The target is a DUF3223 domain-containing protein from Alphaproteobacteria.

Target sequence: MGKKKPVNLSSGLTFEAAGKANAYFKKVLNDTPLDQAVSPDNLSNVLALYKDYCNAVPGHDVPHKPINVFRRWNNDERPNGSYVTTSCFYVHFDNGAEKAFSYSKAVSAIANHFG

Starting nanobody binder, numbered sequentially along the chain: QVQLVESGGGLVQAGGSLRLSCAVSGRTFNIAMMGWFRQAPGKEREFVATIVVSTDFPLYADSVKGRFTISRDTAKNMVFLQMNSLKIEDTALYYCAVLRYLRRRGGRPSEMKYYWGQGTQVTVSS

Predicted structure:
Amino acid sequence: MGKKKPVNLSSGLTFEAAGKANAYFKKVLNDTPLDQAVSPDNLSNVLALYKDYCNAVPGHDVPHKPINVFRRWNNDERPNGSYVTTSCFYVHFDNGAEKAFSYSKAVSAIANHFG
Amino acid sequence: QVQLVESGGGLVQAGGSLRLSCAVSGRTFNIAMMGWFRQAPGKEREFVATIVVSTDFPLYADSVKGRFTISRDTAKNMVFLQMNSLKIEDTALYYCAVLRYLRRRGGRPSEMKYYWGQGTQVTVSS
């Protein structure tokens, strides 16, 4: 009732809980070689994750069509001066622009929007 | 750096066909994606077709699906656009594009940059 929030993506892919959605997209990211595009089998679902994220968070939309998703490194410097080196999804748009997004933030936003 | 030379544009009657070619030379490694974009007068540049280098998987704009086919010759670093059943609204300057990535030292994030050709004109007459 209040513990699990389902995640139902516009691609038709559904998860009974946010934790399962997180695990799914973590695997998609980690299976994608660095600096390469997500596999064709995963592209529609990762694009749907991004689009649904934008719908759940007002003002996140970009007025261009997403056409691909890549895995790239993202180096974050922590406030204490240490580094965290991670990778994340980067959406590429039909105008040549790109935008990084966190799959975990997207899942949380979608789950809370419908929950 | 990287050089892109388009060819194959021209004047063609509606319903006809053209094949565009793009030769990519210079720094041709670390190319993630190749593609074709187009720009009609007074409009923004729009995506037509792309092909991901690692998978050879093509993507098409809805307006060209079933009529246009992207392909490439990996040995020669060439990308092609076969355009069939051409319509007047396909009239545009067609650009070849490549997306390159540059790996940074010390594990810093890679940089991705599009490189564009000068374009080749396609004009479809009724």

Every structure and every effect on binding described here is a computer prediction, not a measurement.

## Step 1: positions 59, 101 and 112

The binder's L59, in CDR2, rests on target L43. In CDR3, Y101 touches target D35, and M112 lies against D35, F70 and R72. Do L to W at position 59, Y to N at 101 and M to Y at 112 bring stronger predicted binding than the starting design, our first incumbent?

No, predicted binding weakens greatly. The variant cannot be placed reliably on the target. Larger rings may crowd positions 59 and 112, but the three effects cannot be separated.

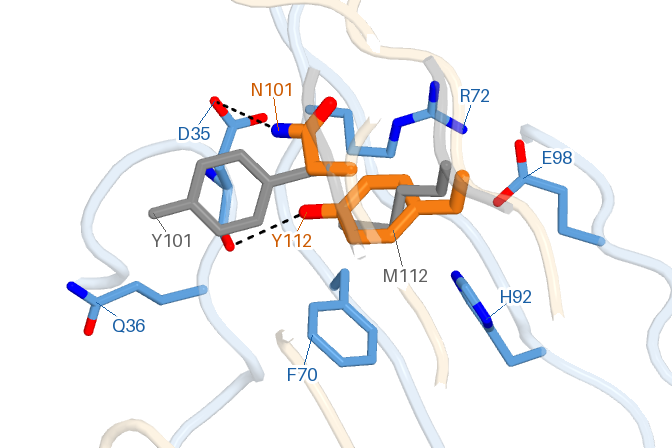
M to Y at 112 and Y to N at 101 near target D35, F70 and R72, with old side chains gray, new ones orange and target residues blue. Only one of the repeated predictions is pictured each time, with dashes for its possible hydrogen bonds; a bond that most other predictions lack is treated as absent in the text.

## Step 2: position 114

The binder's Y114, in CDR3, lies against target G96. Is it true that a variant with Y to D at position 114 is predicted to bind about as well as the incumbent?

It is false: the variant fares far worse, with no dependable binding arrangement. Glycine leaves backbone exposed for a flat ring to cover, and a short, charged aspartate is probably a poor substitute.

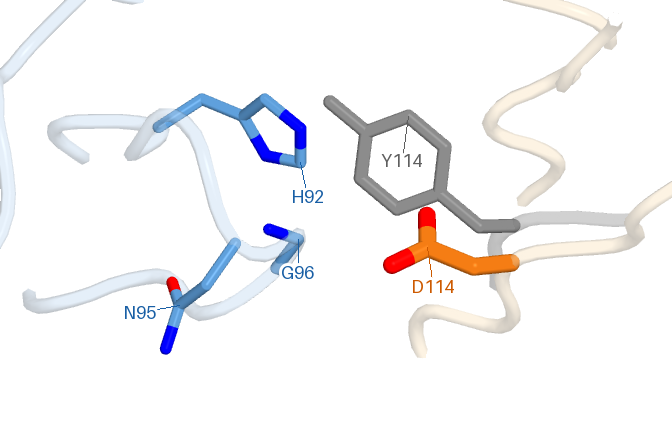
Y to D at 114, with target H92, N95 and G96.

## Step 3: positions 57, 110 and 111

The binder's F57 sits on target P40, S110 hydrogen-bonds to D35 and R72, and E111 grazes R72. With F to N at position 57, S to W at 110 and E to Q at 111, is the modelled binding tighter or looser?

It is much looser, and no convincing complex emerges. Losing the ring against proline could be costly, as could forcing a rigid tryptophan into a polar site.

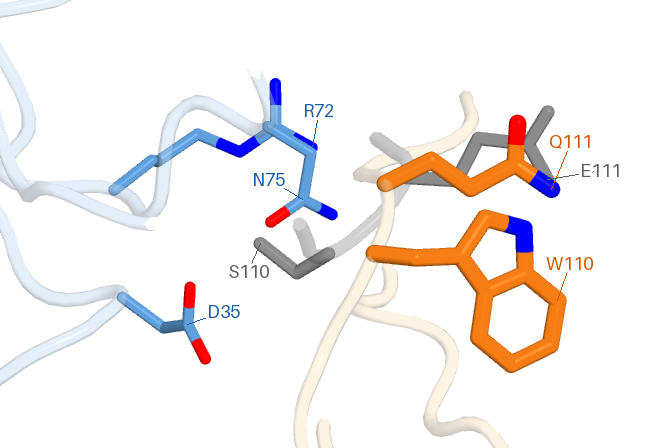
S to W at 110 and E to Q at 111, with target D35, R72 and N75.

## Step 4: position 33

The binder's M33, in CDR1, contacts target F70. True or false: M to E at position 33 strengthens predicted binding?

True, and this variant becomes the incumbent. E33 keeps the F70 contact and adds a hydrogen bond to target N68. Binder F37 now reaches G96 and L59 reaches N68, while T55 leaves P40. Because this spot borders both a ring and an amide, it may suit a partly polar side chain better than methionine.

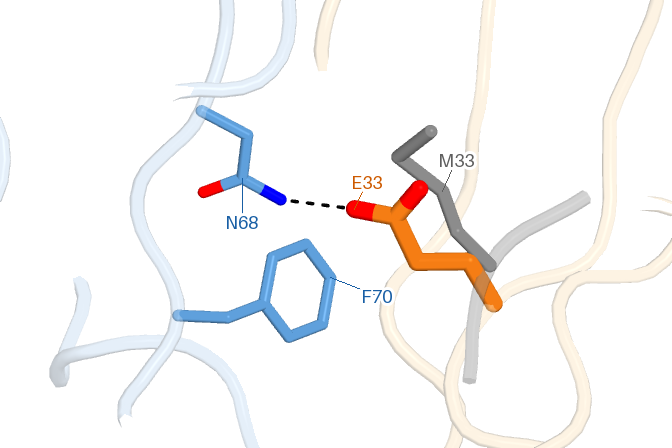
M to E at 33, with target N68 and F70.

## Step 5: position 99

The binder's L99, in CDR3, nestles against target F70 and H92. Is L to I at position 99 expected to keep, gain or lose binding?

It is likely to lose a great deal, and its placement on the target becomes uncertain. Isoleucine is as large and greasy as leucine but branches nearer the backbone, so the fit against these rings probably depends on shape.

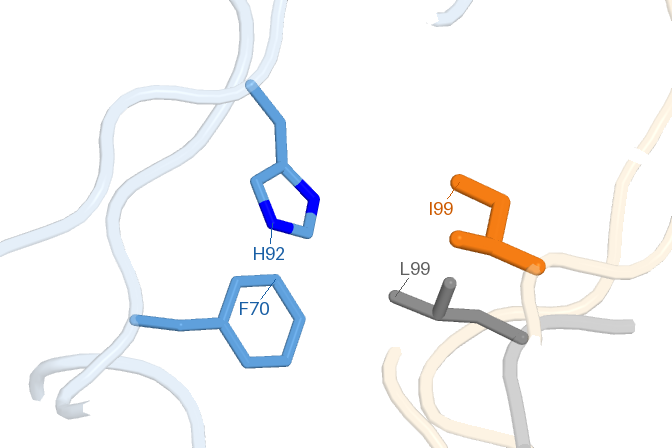
L to I at 99, with target F70 and H92.

## Step 6: positions 54, 110 and 114

In the incumbent, S54 brushes target Q36, S110 hydrogen-bonds to D35, and Y114 covers G96. What is the predicted verdict on S to F at position 54, S to I at 110 and Y to Q at 114?

They are strongly detrimental, leaving no trustworthy complex. Isoleucine offers D35 no side-chain hydrogen bond, and the ring at 114 is again missing. Either could contribute.

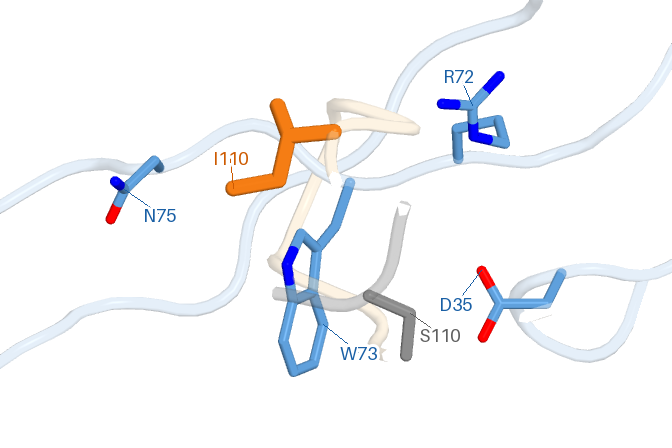
S to I at 110, laid onto the earlier design's pose, with target D35, R72, W73 and N75.

## Step 7: positions 102, 107 and 109

In CDR3, the binder's L102 has no lasting target contact, G107 skims W73, and P109 rests on N75. Do L to F at position 102, G to Y at 107 and P to S at 109 yield stronger predicted binding?

No, it roughly matches the incumbent, which stays. F102 remains uninvolved, Y107 grazes N75, and S109 only brushes W73 and N75. These positions appear peripheral enough to tolerate quite different side chains.

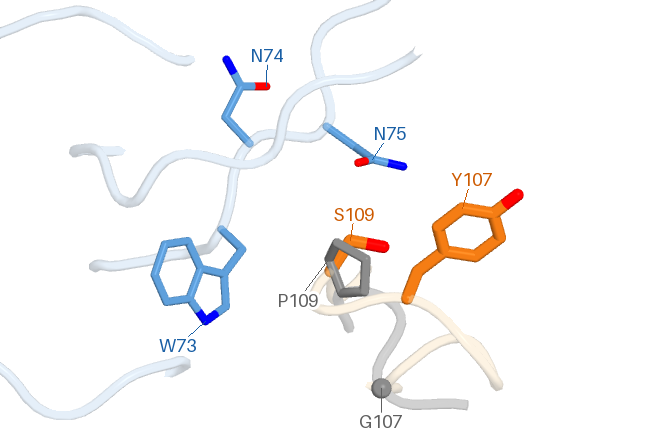
P to S at 109 and G to Y at 107, with target W73, N74 and N75.

## Step 8: positions 32, 33 and 55

The binder's A32 and E33 both touch target F70, E33 also bonds to N68, and T55 has no regular partner. After A to S at position 32, E to D at 33 and T to K at 55, would you expect about equal binding?

The prediction is far worse, with no reliable placement. A new hydroxyl and a carboxylate held closer to the backbone may together make the patch facing F70 too polar, though lysine could also contribute.

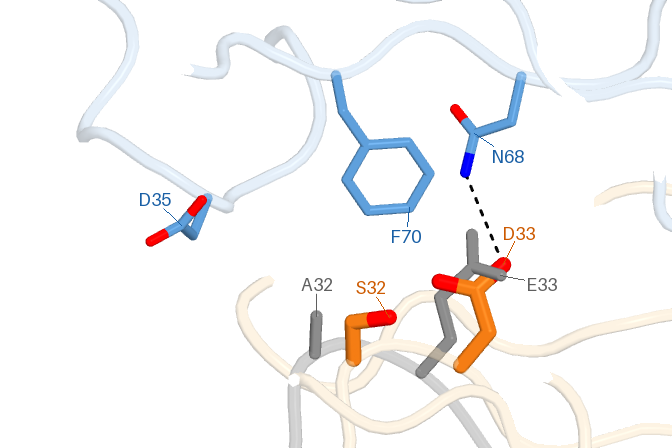
E to D at 33 and A to S at 32, with target D35, N68 and F70.

## Step 9: positions 59, 99 and 114

The binder's L59 contacts target L43 and N68, L99 meets F70 and H92, and Y114 lies on G96. Do L to Y at position 59, L to P at 99 and Y to M at 114 tighten or loosen modelled binding?

They loosen it sharply, and the model finds no credible complex. Positions 99 and 114 have each proved sensitive alone, so this says little about tyrosine at 59.

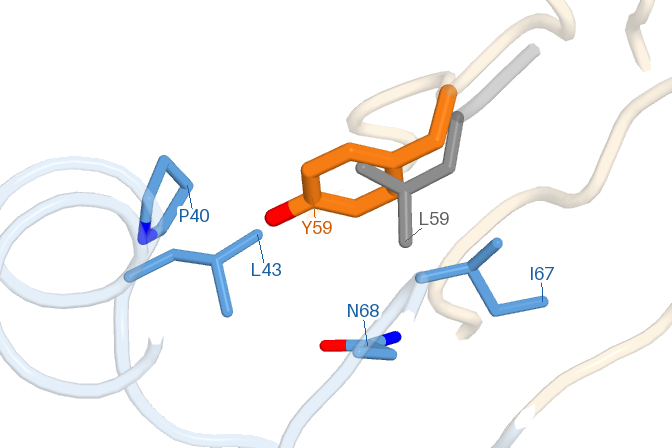
L to Y at 59, with target P40, L43, I67 and N68.

## Step 10: positions 99, 101 and 103

Alongside L99 on target F70 and H92, the binder's Y101 touches D35 and R103 forms a salt bridge with it. True or false: L to T at position 99, Y to H at 101 and R to H at 103 improve predicted binding?

False; it gets much weaker, and the binder's position is unresolved. Threonine branches early, like isoleucine, making position 99 a reasonable suspect, though no mutation is isolated here.

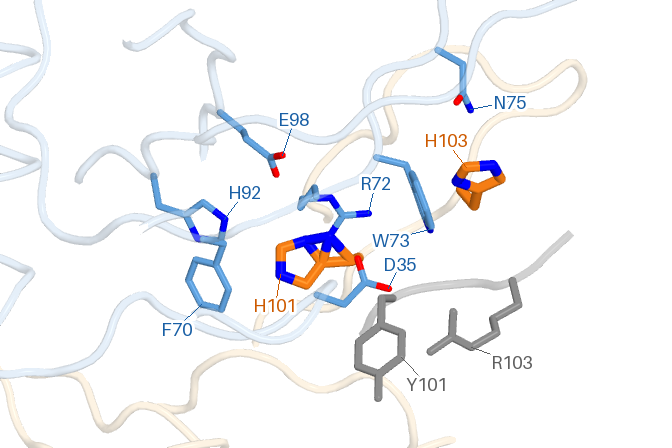
Y to H at 101 and R to H at 103, with target residues including D35, F70 and R72.

## Step 11: positions 33, 109 and 112

The binder's E33 engages target N68 and F70, P109 touches N75, and M112 spans D35, F70 and R72. Should E to Y at position 33, P to M at 109 and M to N at 112 keep, gain or lose binding?

A large loss is predicted, without a dependable complex. Tyrosine may be too bulky at 33, or asparagine may lack methionine's flexible, nonpolar reach.

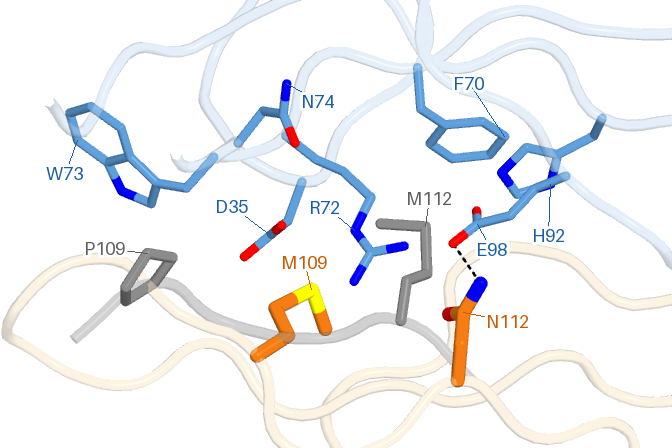
M to N at 112 and P to M at 109, with target residues including F70, R72 and W73.

## Step 12: position 56

The binder's D56, in CDR2, makes no sustained contact with the target. What is the computed verdict on D to G at position 56?

It is neutral, and the incumbent stays. G56 has no steady partner either, so the lost charge probably mattered little.

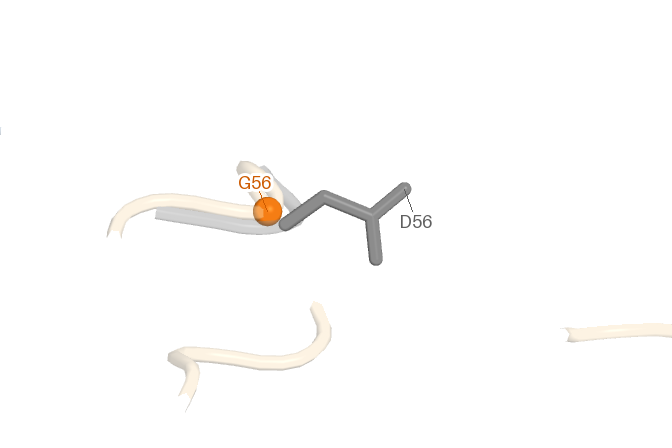
D to G at 56, with no target residue close enough to draw.

## Step 13: positions 55, 101 and 110

The binder's T55 has no steady contact, while Y101 touches target D35 and S110 hydrogen-bonds to it. Do T to Y at position 55, Y to H at 101 and S to K at 110 bring stronger predicted binding?

No, it is about level, so none is kept. Y55 lies along target A37 to P40, hydrogen-bonding to the backbone of A37 and S39. H101 bonds to D35's backbone, while K110 forms a salt bridge with D35 and a backbone hydrogen bond to R72. However, binder V52 leaves A37, and R103 and M112 lose D35. The gains and losses may cancel.

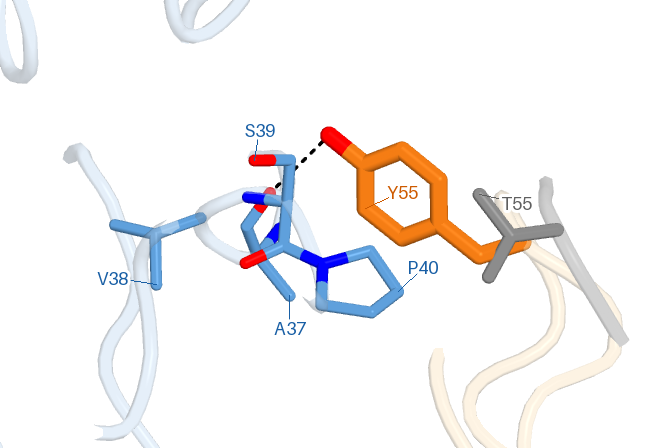
T to Y at 55, with target A37, V38, S39 and P40.

## Step 14: positions 53, 107 and 109

The binder's V53 has no consistent target contact, G107 skims W73, and P109 rests on N75. Is it true that V to T at position 53, G to Y at 107 and P to S at 109 leave predicted binding about equal?

It is false: the variant does better and becomes the incumbent. T53 and Y107 make no steady contact and S109 only grazes W73, but binder R108 now lies against target W73 and T85. The loop may have settled differently. Step 7 shared two of these mutations without a gain, which hints at a role for T53, but it also changed position 102.

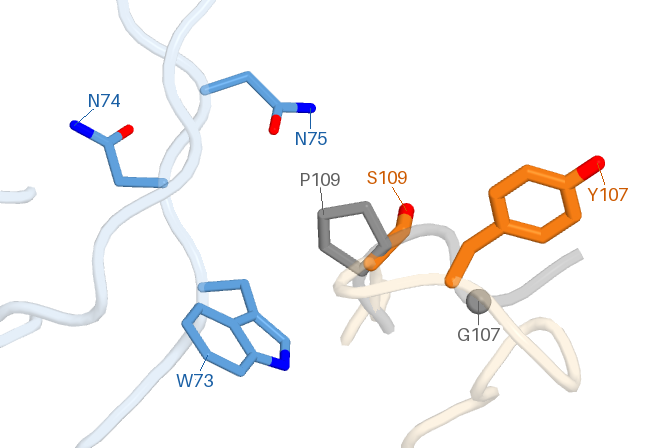
P to S at 109 and G to Y at 107, with target W73, N74 and N75.

## Step 15: positions 33, 52 and 56

The binder's E33 contacts target N68 and F70, V52 rests on A37, and D56 has no steady partner. With E to T at position 33, V to D at 52 and D to G at 56, is modelled binding tighter or looser?

It is tighter, and all three are kept. T33 retains F70 without the N68 hydrogen bond, so that bond appears dispensable. D52 only brushes A37, G56 stays uninvolved, and binder S110 regains a backbone hydrogen bond to target R72. The contacts do not clearly explain the gain, and no single mutation can be credited.

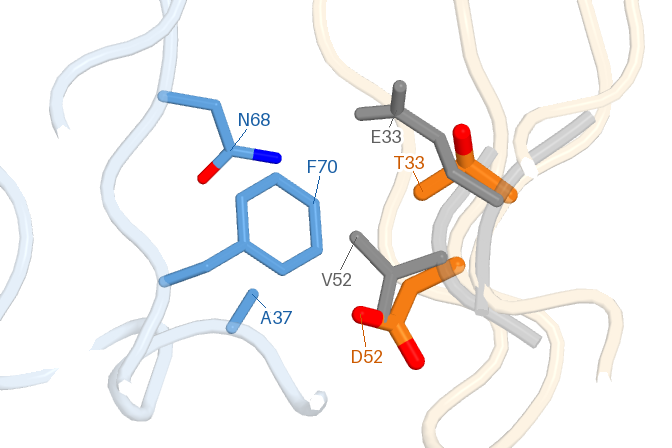
E to T at 33 and V to D at 52, with target A37, N68 and F70.

## What this target wants

The best design carries the mutations of steps 4, 14 and 15, with T33 superseding E33. It is predicted to bind far better than the start, with a confidently modelled interface.

Final sequence: QVQLVESGGGLVQAGGSLRLSCAVSGRTFNIATMGWFRQAPGKEREFVATIDTSTGFPLYADSVKGRFTISRDTAKNMVFLQMNSLKIEDTALYYCAVLRYLRRRGYRSSEMKYYWGQGTQVTVSS

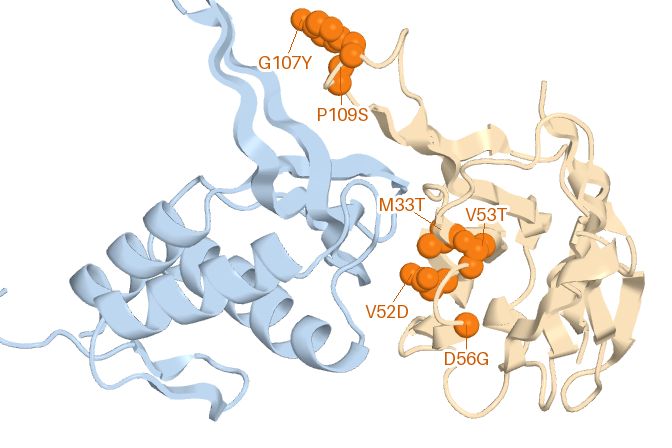
The whole final complex, target pale blue and binder pale orange, with side chains that differ from the start as orange spheres.

The predictions favor well-fitted cover for target F70, supplied by the binder's L99, M112 and residue 33, where the partly polar glutamate and threonine both appear in improved designs. The clearest evidence, from single mutations, supports keeping leucine at 99 against F70 and H92, and tyrosine at 114 over G96.

Around target D35, they favor hydrogen-bonding or positive partners: binder Y101, R103 and S110, with histidine at 101 and lysine at 110 tolerated in one combination. The wider interface places binder F57 on P40, L59 on L43 and N68, and R108 on W73 and T85. Framework F37 covers target N95 and G96, while F47 meets I67 and D94.

The predictions argue against early branching at binder position 99 and aspartate at 114. Less certainly, since these came in combinations, they disfavor large rings at 33, 59 and 112, asparagine at 57 or 112, and bulky hydrophobic residues at 110. Peripheral positions such as 56, 107 and 109 leave more room to experiment, and added contacts alone do not ensure better predicted binding.